The target was the DUF2283 domain-containing protein from Nocardia, with this sequence: MNPDLIDYVTWDDQHNVAYLALRQNTAGPRYAARTLPVQDSTDNEVVAALDFGADGELIGIELLRADSQLSAALKAKARTASETE

The starting antibody Fv, numbered sequentially along each chain, was: VH: QVQLVESGGGVVRPGRSLRLSCAASGFTKSKTGMNWVRQAPGKGLEWVAYIRYRGIHIYYRDSVKGRFTISRDDSKNTLYLQMNSLRTEDTAVYYCARAGEVSTSDGQLVEVMDVWGLGTTVTVSS VL: DIVMTQSPLSLSVTPGEPASISCRSSQSVVSGFGEDYLDWYLQKPGHSPQLLIYLASNRASGVPDRFSGSGSGTEYTLKISRVEAEDVGVYYCMQNLEGPFTFGQGTKLEIK

All structures and changes in binding described here were computed, and none was measured.

The first trial put tryptophan in place of light-chain Phe33 and was predicted to be tolerated, with no real gain. Like the phenylalanine, the larger ring lay against target Arg34, Phe52 and Gly56. The extra aromatic surface found no new partner, and the starting design remained the incumbent.

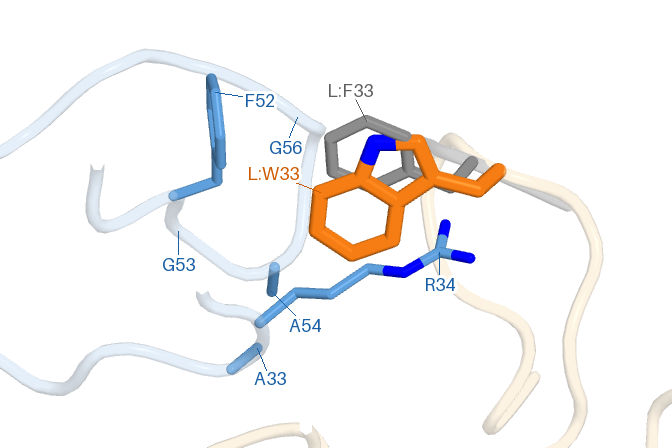
Tryptophan (orange) in place of light-chain Phe33 (gray), with target residues including Arg34, Phe52 and Gly56 in blue. Only one of the repeated predictions is pictured each time, with dashes for its possible hydrogen bonds; the discussion ignores those that don't recur across predictions.

Phenylalanine in place of heavy-chain His57 was predicted to be advantageous. Both rings rested on target Tyr19 and Arg30, but the less polar phenyl ring probably suited the tyrosine and the arginine's hydrocarbon stem better. Nearby, heavy-chain Arg52 gained a hydrogen bond to target Thr35, and heavy-chain Tyr53 settled against target Glu62. This variant became the incumbent.

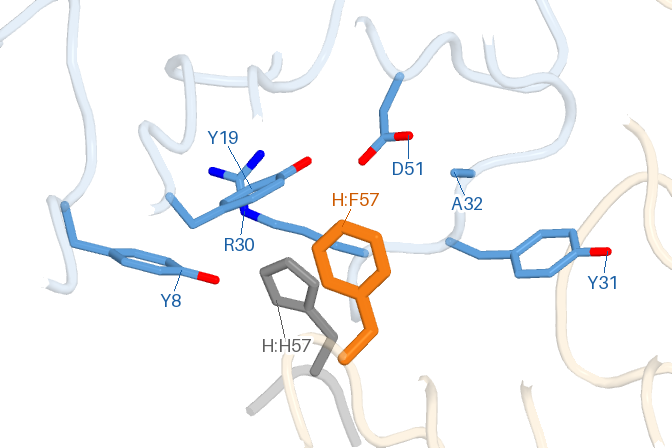
Phenylalanine in place of heavy-chain His57, near target Tyr19 and Arg30.

Valine in place of light-chain Asn96, together with tyrosine in place of light-chain Phe101, was predicted to be severely damaging. Both original residues had engaged target Tyr31, the asparagine through a backbone hydrogen bond and the phenylalanine through packing. The variant could not be placed reliably on the target, so there were no new contacts to interpret and neither mutation could be singled out.

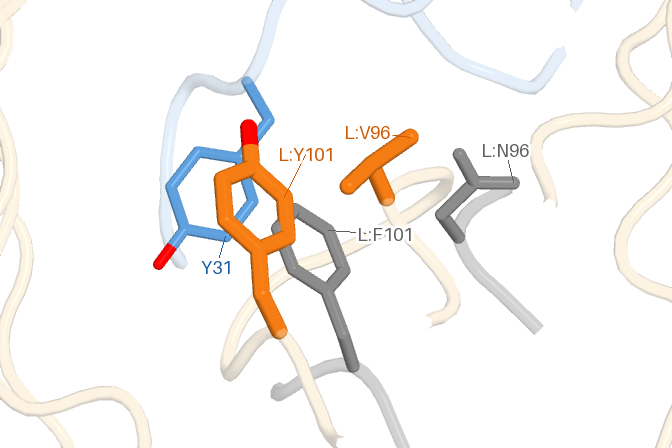
Valine and tyrosine in place of light-chain Asn96 and Phe101, beside target Tyr31.

With alanine in place of heavy-chain Gln108, the predicted effect was advantageous. The glutamine had hydrogen-bonded to target Arg34 and leaned on both it and target Leu36. Alanine kept only the packing against that arginine, and heavy-chain Thr104 also lost its hydrogen bond to it. These losses did not explain the gain, though a small side chain may have eased crowding. The alanine was carried forward.

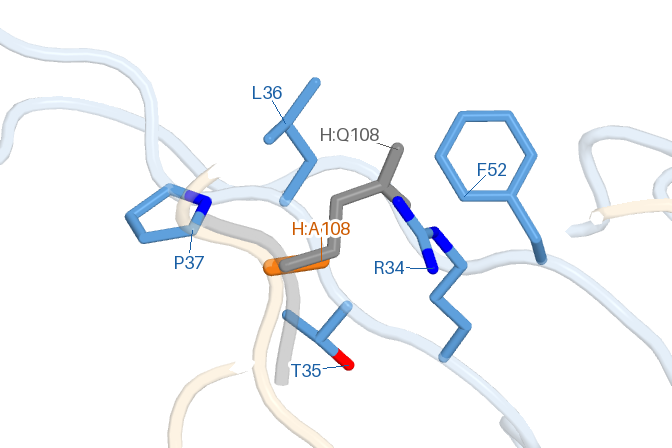
Alanine in place of heavy-chain Gln108, near target Arg34 and Leu36.

Alanine in place of light-chain Phe101 was predicted to be severely damaging. The ring had pressed against target Tyr31, whereas the methyl group made no lasting contact. Heavy-chain Tyr50 also left target Tyr31, and heavy-chain Tyr53 let go of target Glu62. New hydrogen bonds from heavy-chain Tyr59 and light-chain Asn96 did not compensate, suggesting that the ring helped seat both chains.

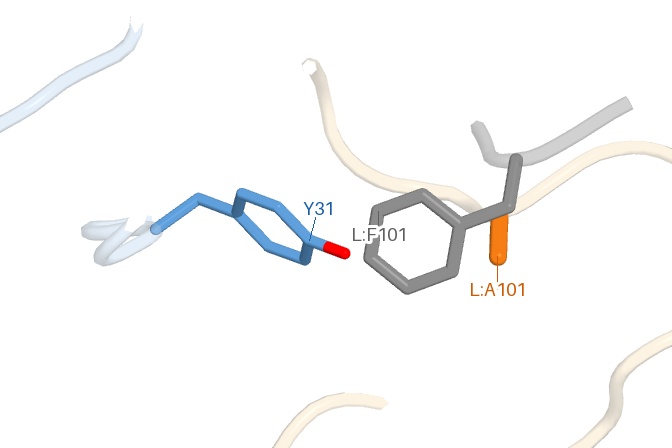
Alanine in place of light-chain Phe101, beside target Tyr31.

The next trial combined tryptophan in place of heavy-chain Phe57 with glutamine in place of heavy-chain Thr104, and was predicted to be neutral. The tryptophan kept target Tyr19 and Arg30, reached target Tyr31, Ala32, Asp51 and Ile59, and hydrogen-bonded to target Tyr8. The glutamine, like the threonine, only grazed target Arg34, while heavy-chain Tyr59 lost touch with target Tyr31. The wider footprint brought no net benefit, and the incumbent stood.

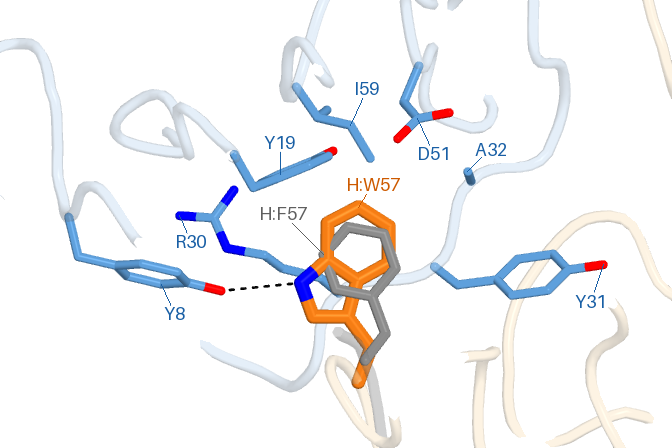
Tryptophan in place of heavy-chain Phe57, among target Tyr8, Tyr19, Arg30 and Tyr31.

Valine in place of heavy-chain Ile56, paired with tryptophan in place of light-chain Asn96, was predicted to be damaging. The valine still met target Tyr19 and added a backbone hydrogen bond to target Tyr8. The tryptophan kept the backbone bond to target Tyr31 and also lay against it. The contacts did not account for the setback, although fitting a bulky indole there may have carried a cost.

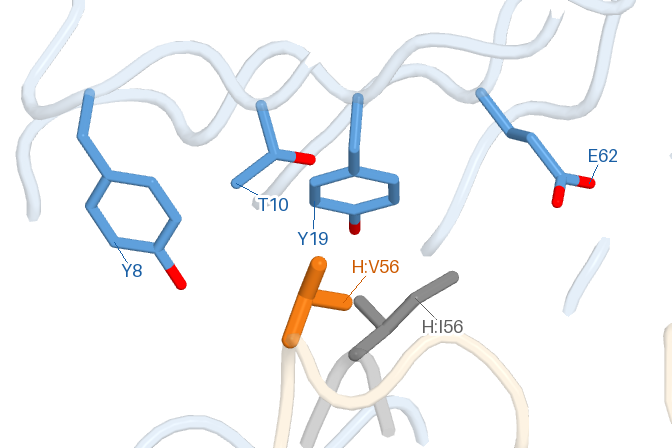
Valine in place of heavy-chain Ile56, near target Tyr8 and Tyr19.

For asparagine in place of heavy-chain Phe57 and aspartate in place of light-chain Glu35, the predicted effect was damaging. The asparagine held target Arg30 but lost Tyr19, and the aspartate, one carbon shorter than glutamate, gave up the salt bridge to target Arg34. Heavy-chain Tyr53 and Arg54 also parted from target Glu62 and Val17, respectively. Either shortened side chain could have been responsible.

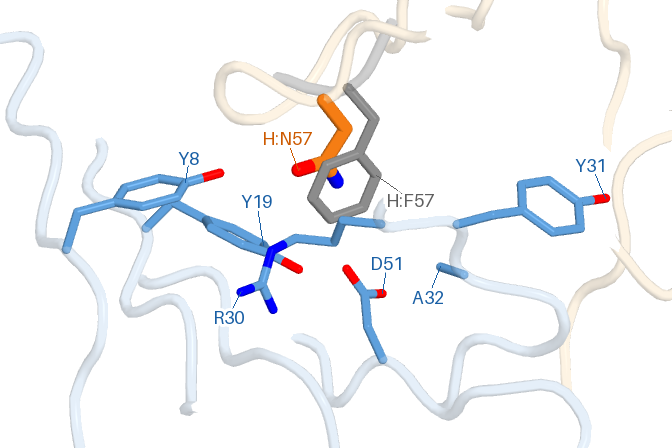
Asparagine in place of heavy-chain Phe57, near target Tyr19 and Arg30.

Arginine in place of light-chain Leu97 was predicted to be tolerated, without displacing the incumbent. It preserved the contact with target Ala54 and added a salt bridge to target Asp55. Heavy-chain Phe57 reached target Ile59, but heavy-chain Tyr50 slipped off target Tyr31. The new charge pair may have done little more than repay the cost of shedding water.

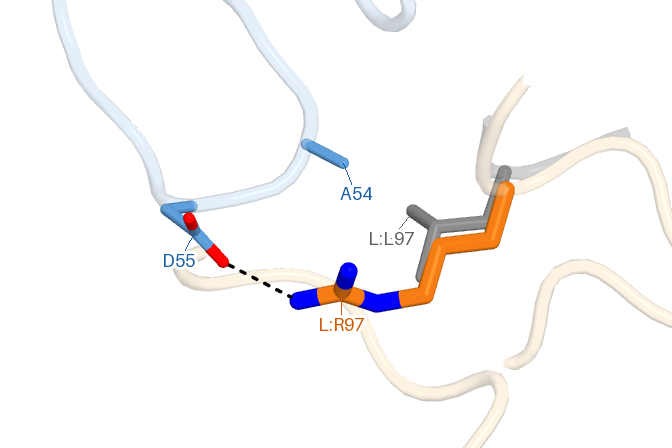
Arginine in place of light-chain Leu97, beside target Ala54 and Asp55.

Isoleucine in place of heavy-chain Tyr59 came with glycine in place of light-chain Ser31, a combination predicted to be advantageous. The isoleucine covered target Pro29 and Tyr31 as the tyrosine had, and the glycine, like the serine, only brushed target Ala54. Heavy-chain Phe57 now extended onto target Tyr31 and Ala32, perhaps reflecting a closer fit along that loop. The credit could not be divided, and both mutations entered the incumbent.

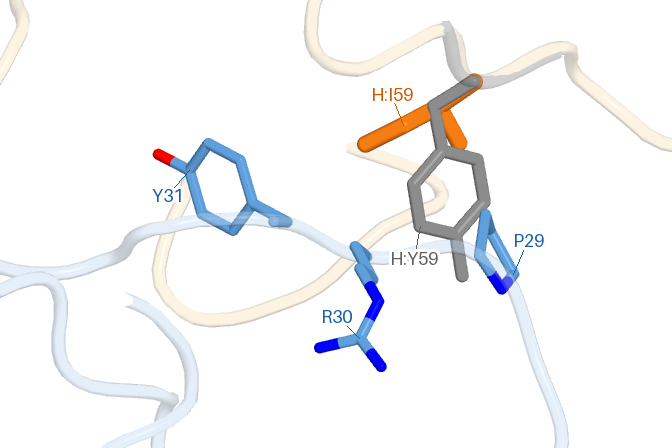
Isoleucine in place of heavy-chain Tyr59, beside target Pro29, Arg30 and Tyr31.

Putting arginine in place of heavy-chain Tyr53 left predicted binding about unchanged. A salt bridge to target Glu62 replaced the tyrosine's hydrogen bond and packing there, while heavy-chain Phe57 lost target Ala32. The carboxylate seemed equally well served by a neutral donor or a positive charge, and tyrosine stayed.

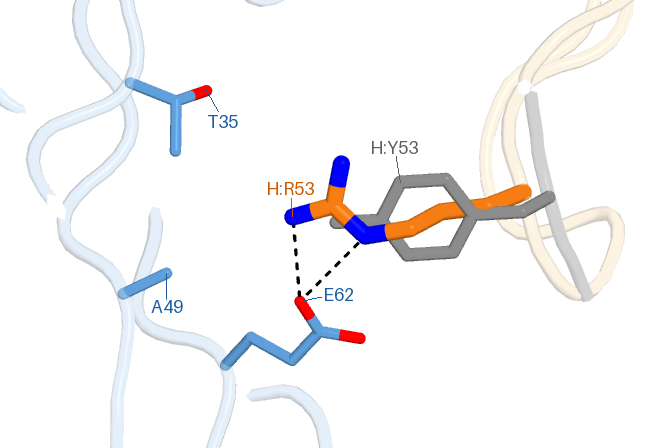
Arginine in place of heavy-chain Tyr53, near target Glu62.

Lysine in place of heavy-chain Ile58 was predicted to be tolerated but was not adopted. Both side chains merely skimmed target Pro29, which probably left room for very different chemistry. Heavy-chain Phe57 drew away from target Tyr31 and Ala32 at no evident cost, so those contacts alone were unlikely to explain the earlier gain.

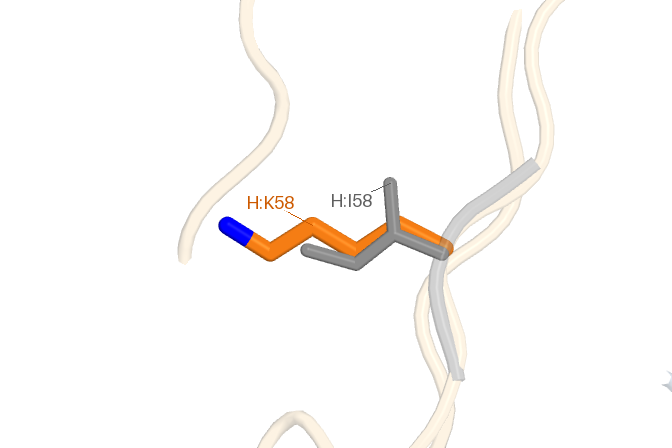
Lysine in place of heavy-chain Ile58, with no target residue close enough to show.

Valine in place of light-chain Gly31 and threonine in place of light-chain Gly32 were together predicted to be damaging. The valine made firmer contact with target Ala54, but the main-chain hydrogen bond between light-chain Gly32 and that alanine vanished, leaving the threonine just grazing target Asp55. Light-chain Phe33 also lost target Arg34, Phe52 and Gly56. Beta-branched residues restrict the backbone far more than glycine does, so one or both probably reshaped the loop.

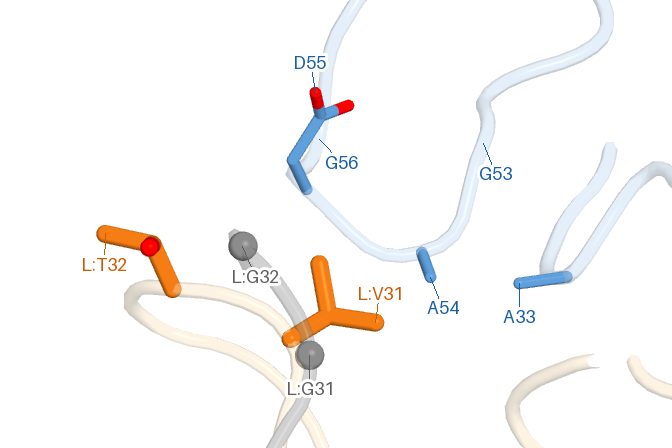
Valine and threonine in place of light-chain Gly31 and Gly32, near target Ala54 and Asp55.

A trial of valine in place of light-chain Gly99 came out neutral in the prediction. The glycine had no stable partner, whereas the valine reached target Pro29 and Tyr31. Why this added nonpolar contact did not help was unclear, and the incumbent kept its glycine.

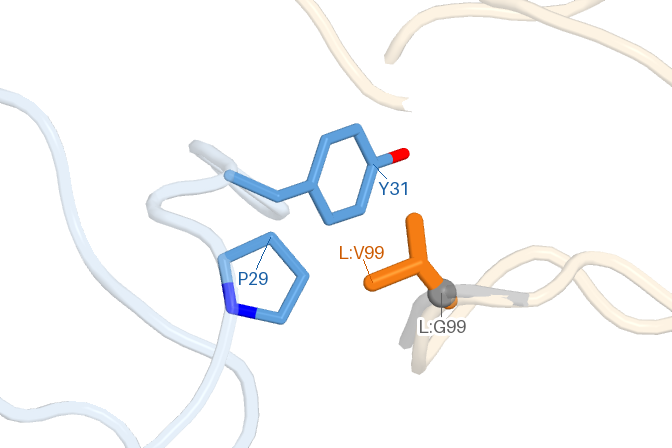
Valine in place of light-chain Gly99, beside target Pro29 and Tyr31.

Lysine in place of heavy-chain Arg52 was predicted to be tolerated. The arginine's salt bridge to target Asp51 and hydrogen bond to target Thr35 gave way to a faint contact with target Glu62. Heavy-chain Arg54 switched its salt bridge from target Glu62 to Asp12, and heavy-chain Ile56 and Phe57 picked up target Glu62 and Asp51, respectively. This rearrangement may have offset the loss, but the incumbent was unchanged.

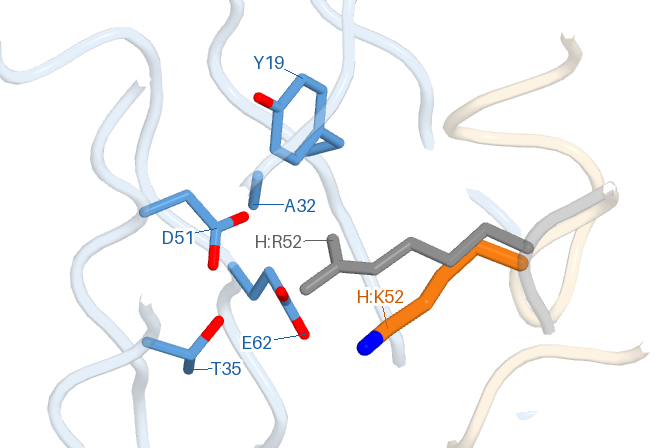
Lysine in place of heavy-chain Arg52, near target Thr35, Asp51 and Glu62.

Aspartate in place of heavy-chain Leu109, combined with arginine in place of light-chain Phe101, was predicted to be damaging. The aspartate retained the main-chain hydrogen bond with target Thr35 but lost the leucine's contact with target Pro37. The arginine still lay against target Tyr31 and added a hydrogen bond to it, yet heavy-chain Tyr50 and Phe57 both left that ring. A charge may have disturbed this aromatic cluster, though this trial alone could not separate the mutations.

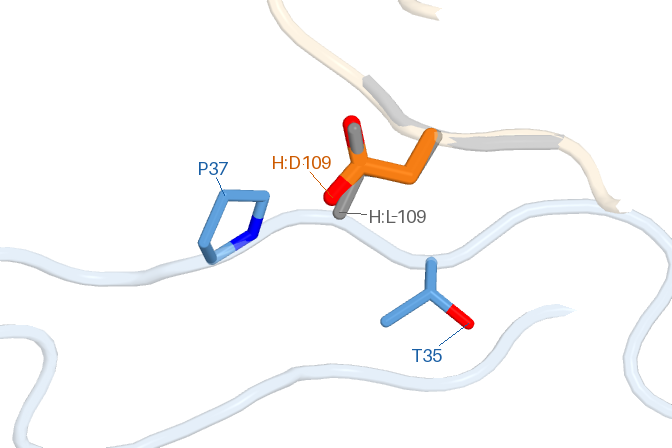
Aspartate in place of heavy-chain Leu109, beside target Thr35 and Pro37.

When aspartate in place of heavy-chain Leu109 was paired with valine in place of heavy-chain Ile56, the result was predicted to be tolerated, and the incumbent stood. The valine stayed on target Tyr19. The aspartate again kept target Thr35 and lost Pro37, while heavy-chain Ala108 reached target Leu36. Each mutation had earlier appeared in a damaging pair, so suspicion shifted to their light-chain partners, Arg101 and Trp96.

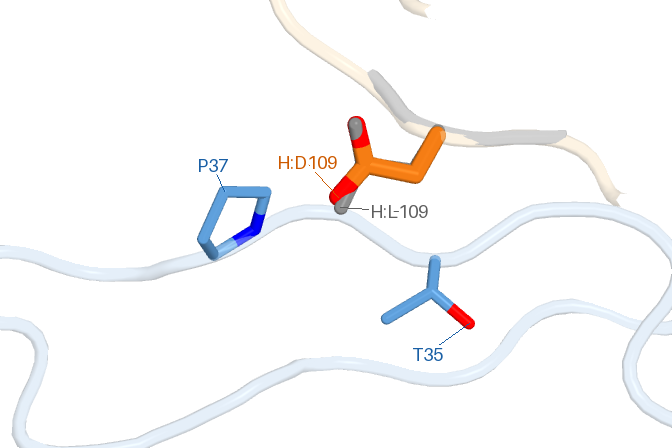
Aspartate in place of heavy-chain Leu109, with target Thr35 and Pro37.

Phenylalanine in place of both heavy-chain Ile56 and light-chain Asn96 was predicted to be neutral and was not kept. The heavy-chain ring traded packing on target Tyr19 for a glancing contact with target Tyr8. The light-chain residue preserved its backbone hydrogen bond to target Tyr31. Heavy-chain Arg52 and Tyr53 lost their bonds to target Thr35 and Glu62, possibly balanced by heavy-chain Arg54 settling against target Glu62 and the backbone of heavy-chain Gly55 bonding to target Tyr8.

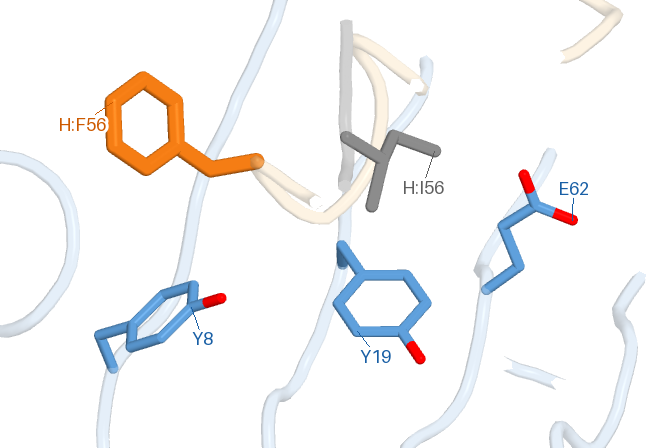
Phenylalanine in place of heavy-chain Ile56, near target Tyr8, Tyr19 and Glu62.

The best design overall carried heavy-chain Phe57, Ile59 and Ala108 with light-chain Gly31. It was predicted to bind far better than the start, with moderate confidence in the modelled interface.

Its sequence was: VH: QVQLVESGGGVVRPGRSLRLSCAASGFTKSKTGMNWVRQAPGKGLEWVAYIRYRGIFIIYRDSVKGRFTISRDDSKNTLYLQMNSLRTEDTAVYYCARAGEVSTSDGALVEVMDVWGLGTTVTVSS VL: DIVMTQSPLSLSVTPGEPASISCRSSQSVVGGFGEDYLDWYLQKPGHSPQLLIYLASNRASGVPDRFSGSGSGTEYTLKISRVEAEDVGVYYCMQNLEGPFTFGQGTKLEIK

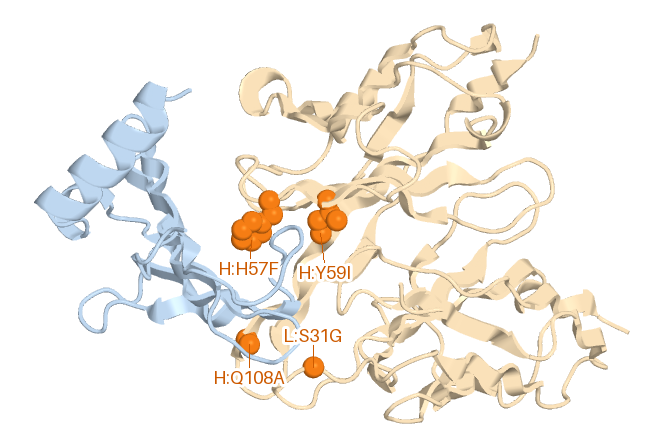
The final complex, with the target in pale blue, the binder in pale orange and the side chains that differ from the start as orange spheres.

The predictions favored a largely nonpolar surround for target Tyr19 and the target loop from Pro29 to Ala32. Light-chain Phe101 against target Tyr31 was the clearest requirement, joined by heavy-chain Tyr50, a hydrophobic aromatic at heavy-chain position 57 and, within a paired change, isoleucine at heavy-chain position 59. Target Arg34 was served by heavy-chain Asp106, an aromatic at light-chain position 33 and a small side chain at heavy-chain position 108. Target Asp51 and Glu62 accepted several arrangements of positive charges and hydrogen-bond donors at heavy-chain positions 52 to 54. Main-chain bonds tied light-chain Gly32 to target Ala54 and heavy-chain position 109 to target Thr35, the latter with either side chain tried.

The predictions argued most strongly against replacing light-chain Phe101. On the weaker evidence of paired mutations, they also disfavored beta-branched residues at light-chain positions 31 and 32, tryptophan at light-chain position 96, and a small polar residue at heavy-chain position 57 alongside a shortened light-chain Glu35. Extra contacts alone did not reliably improve predicted binding.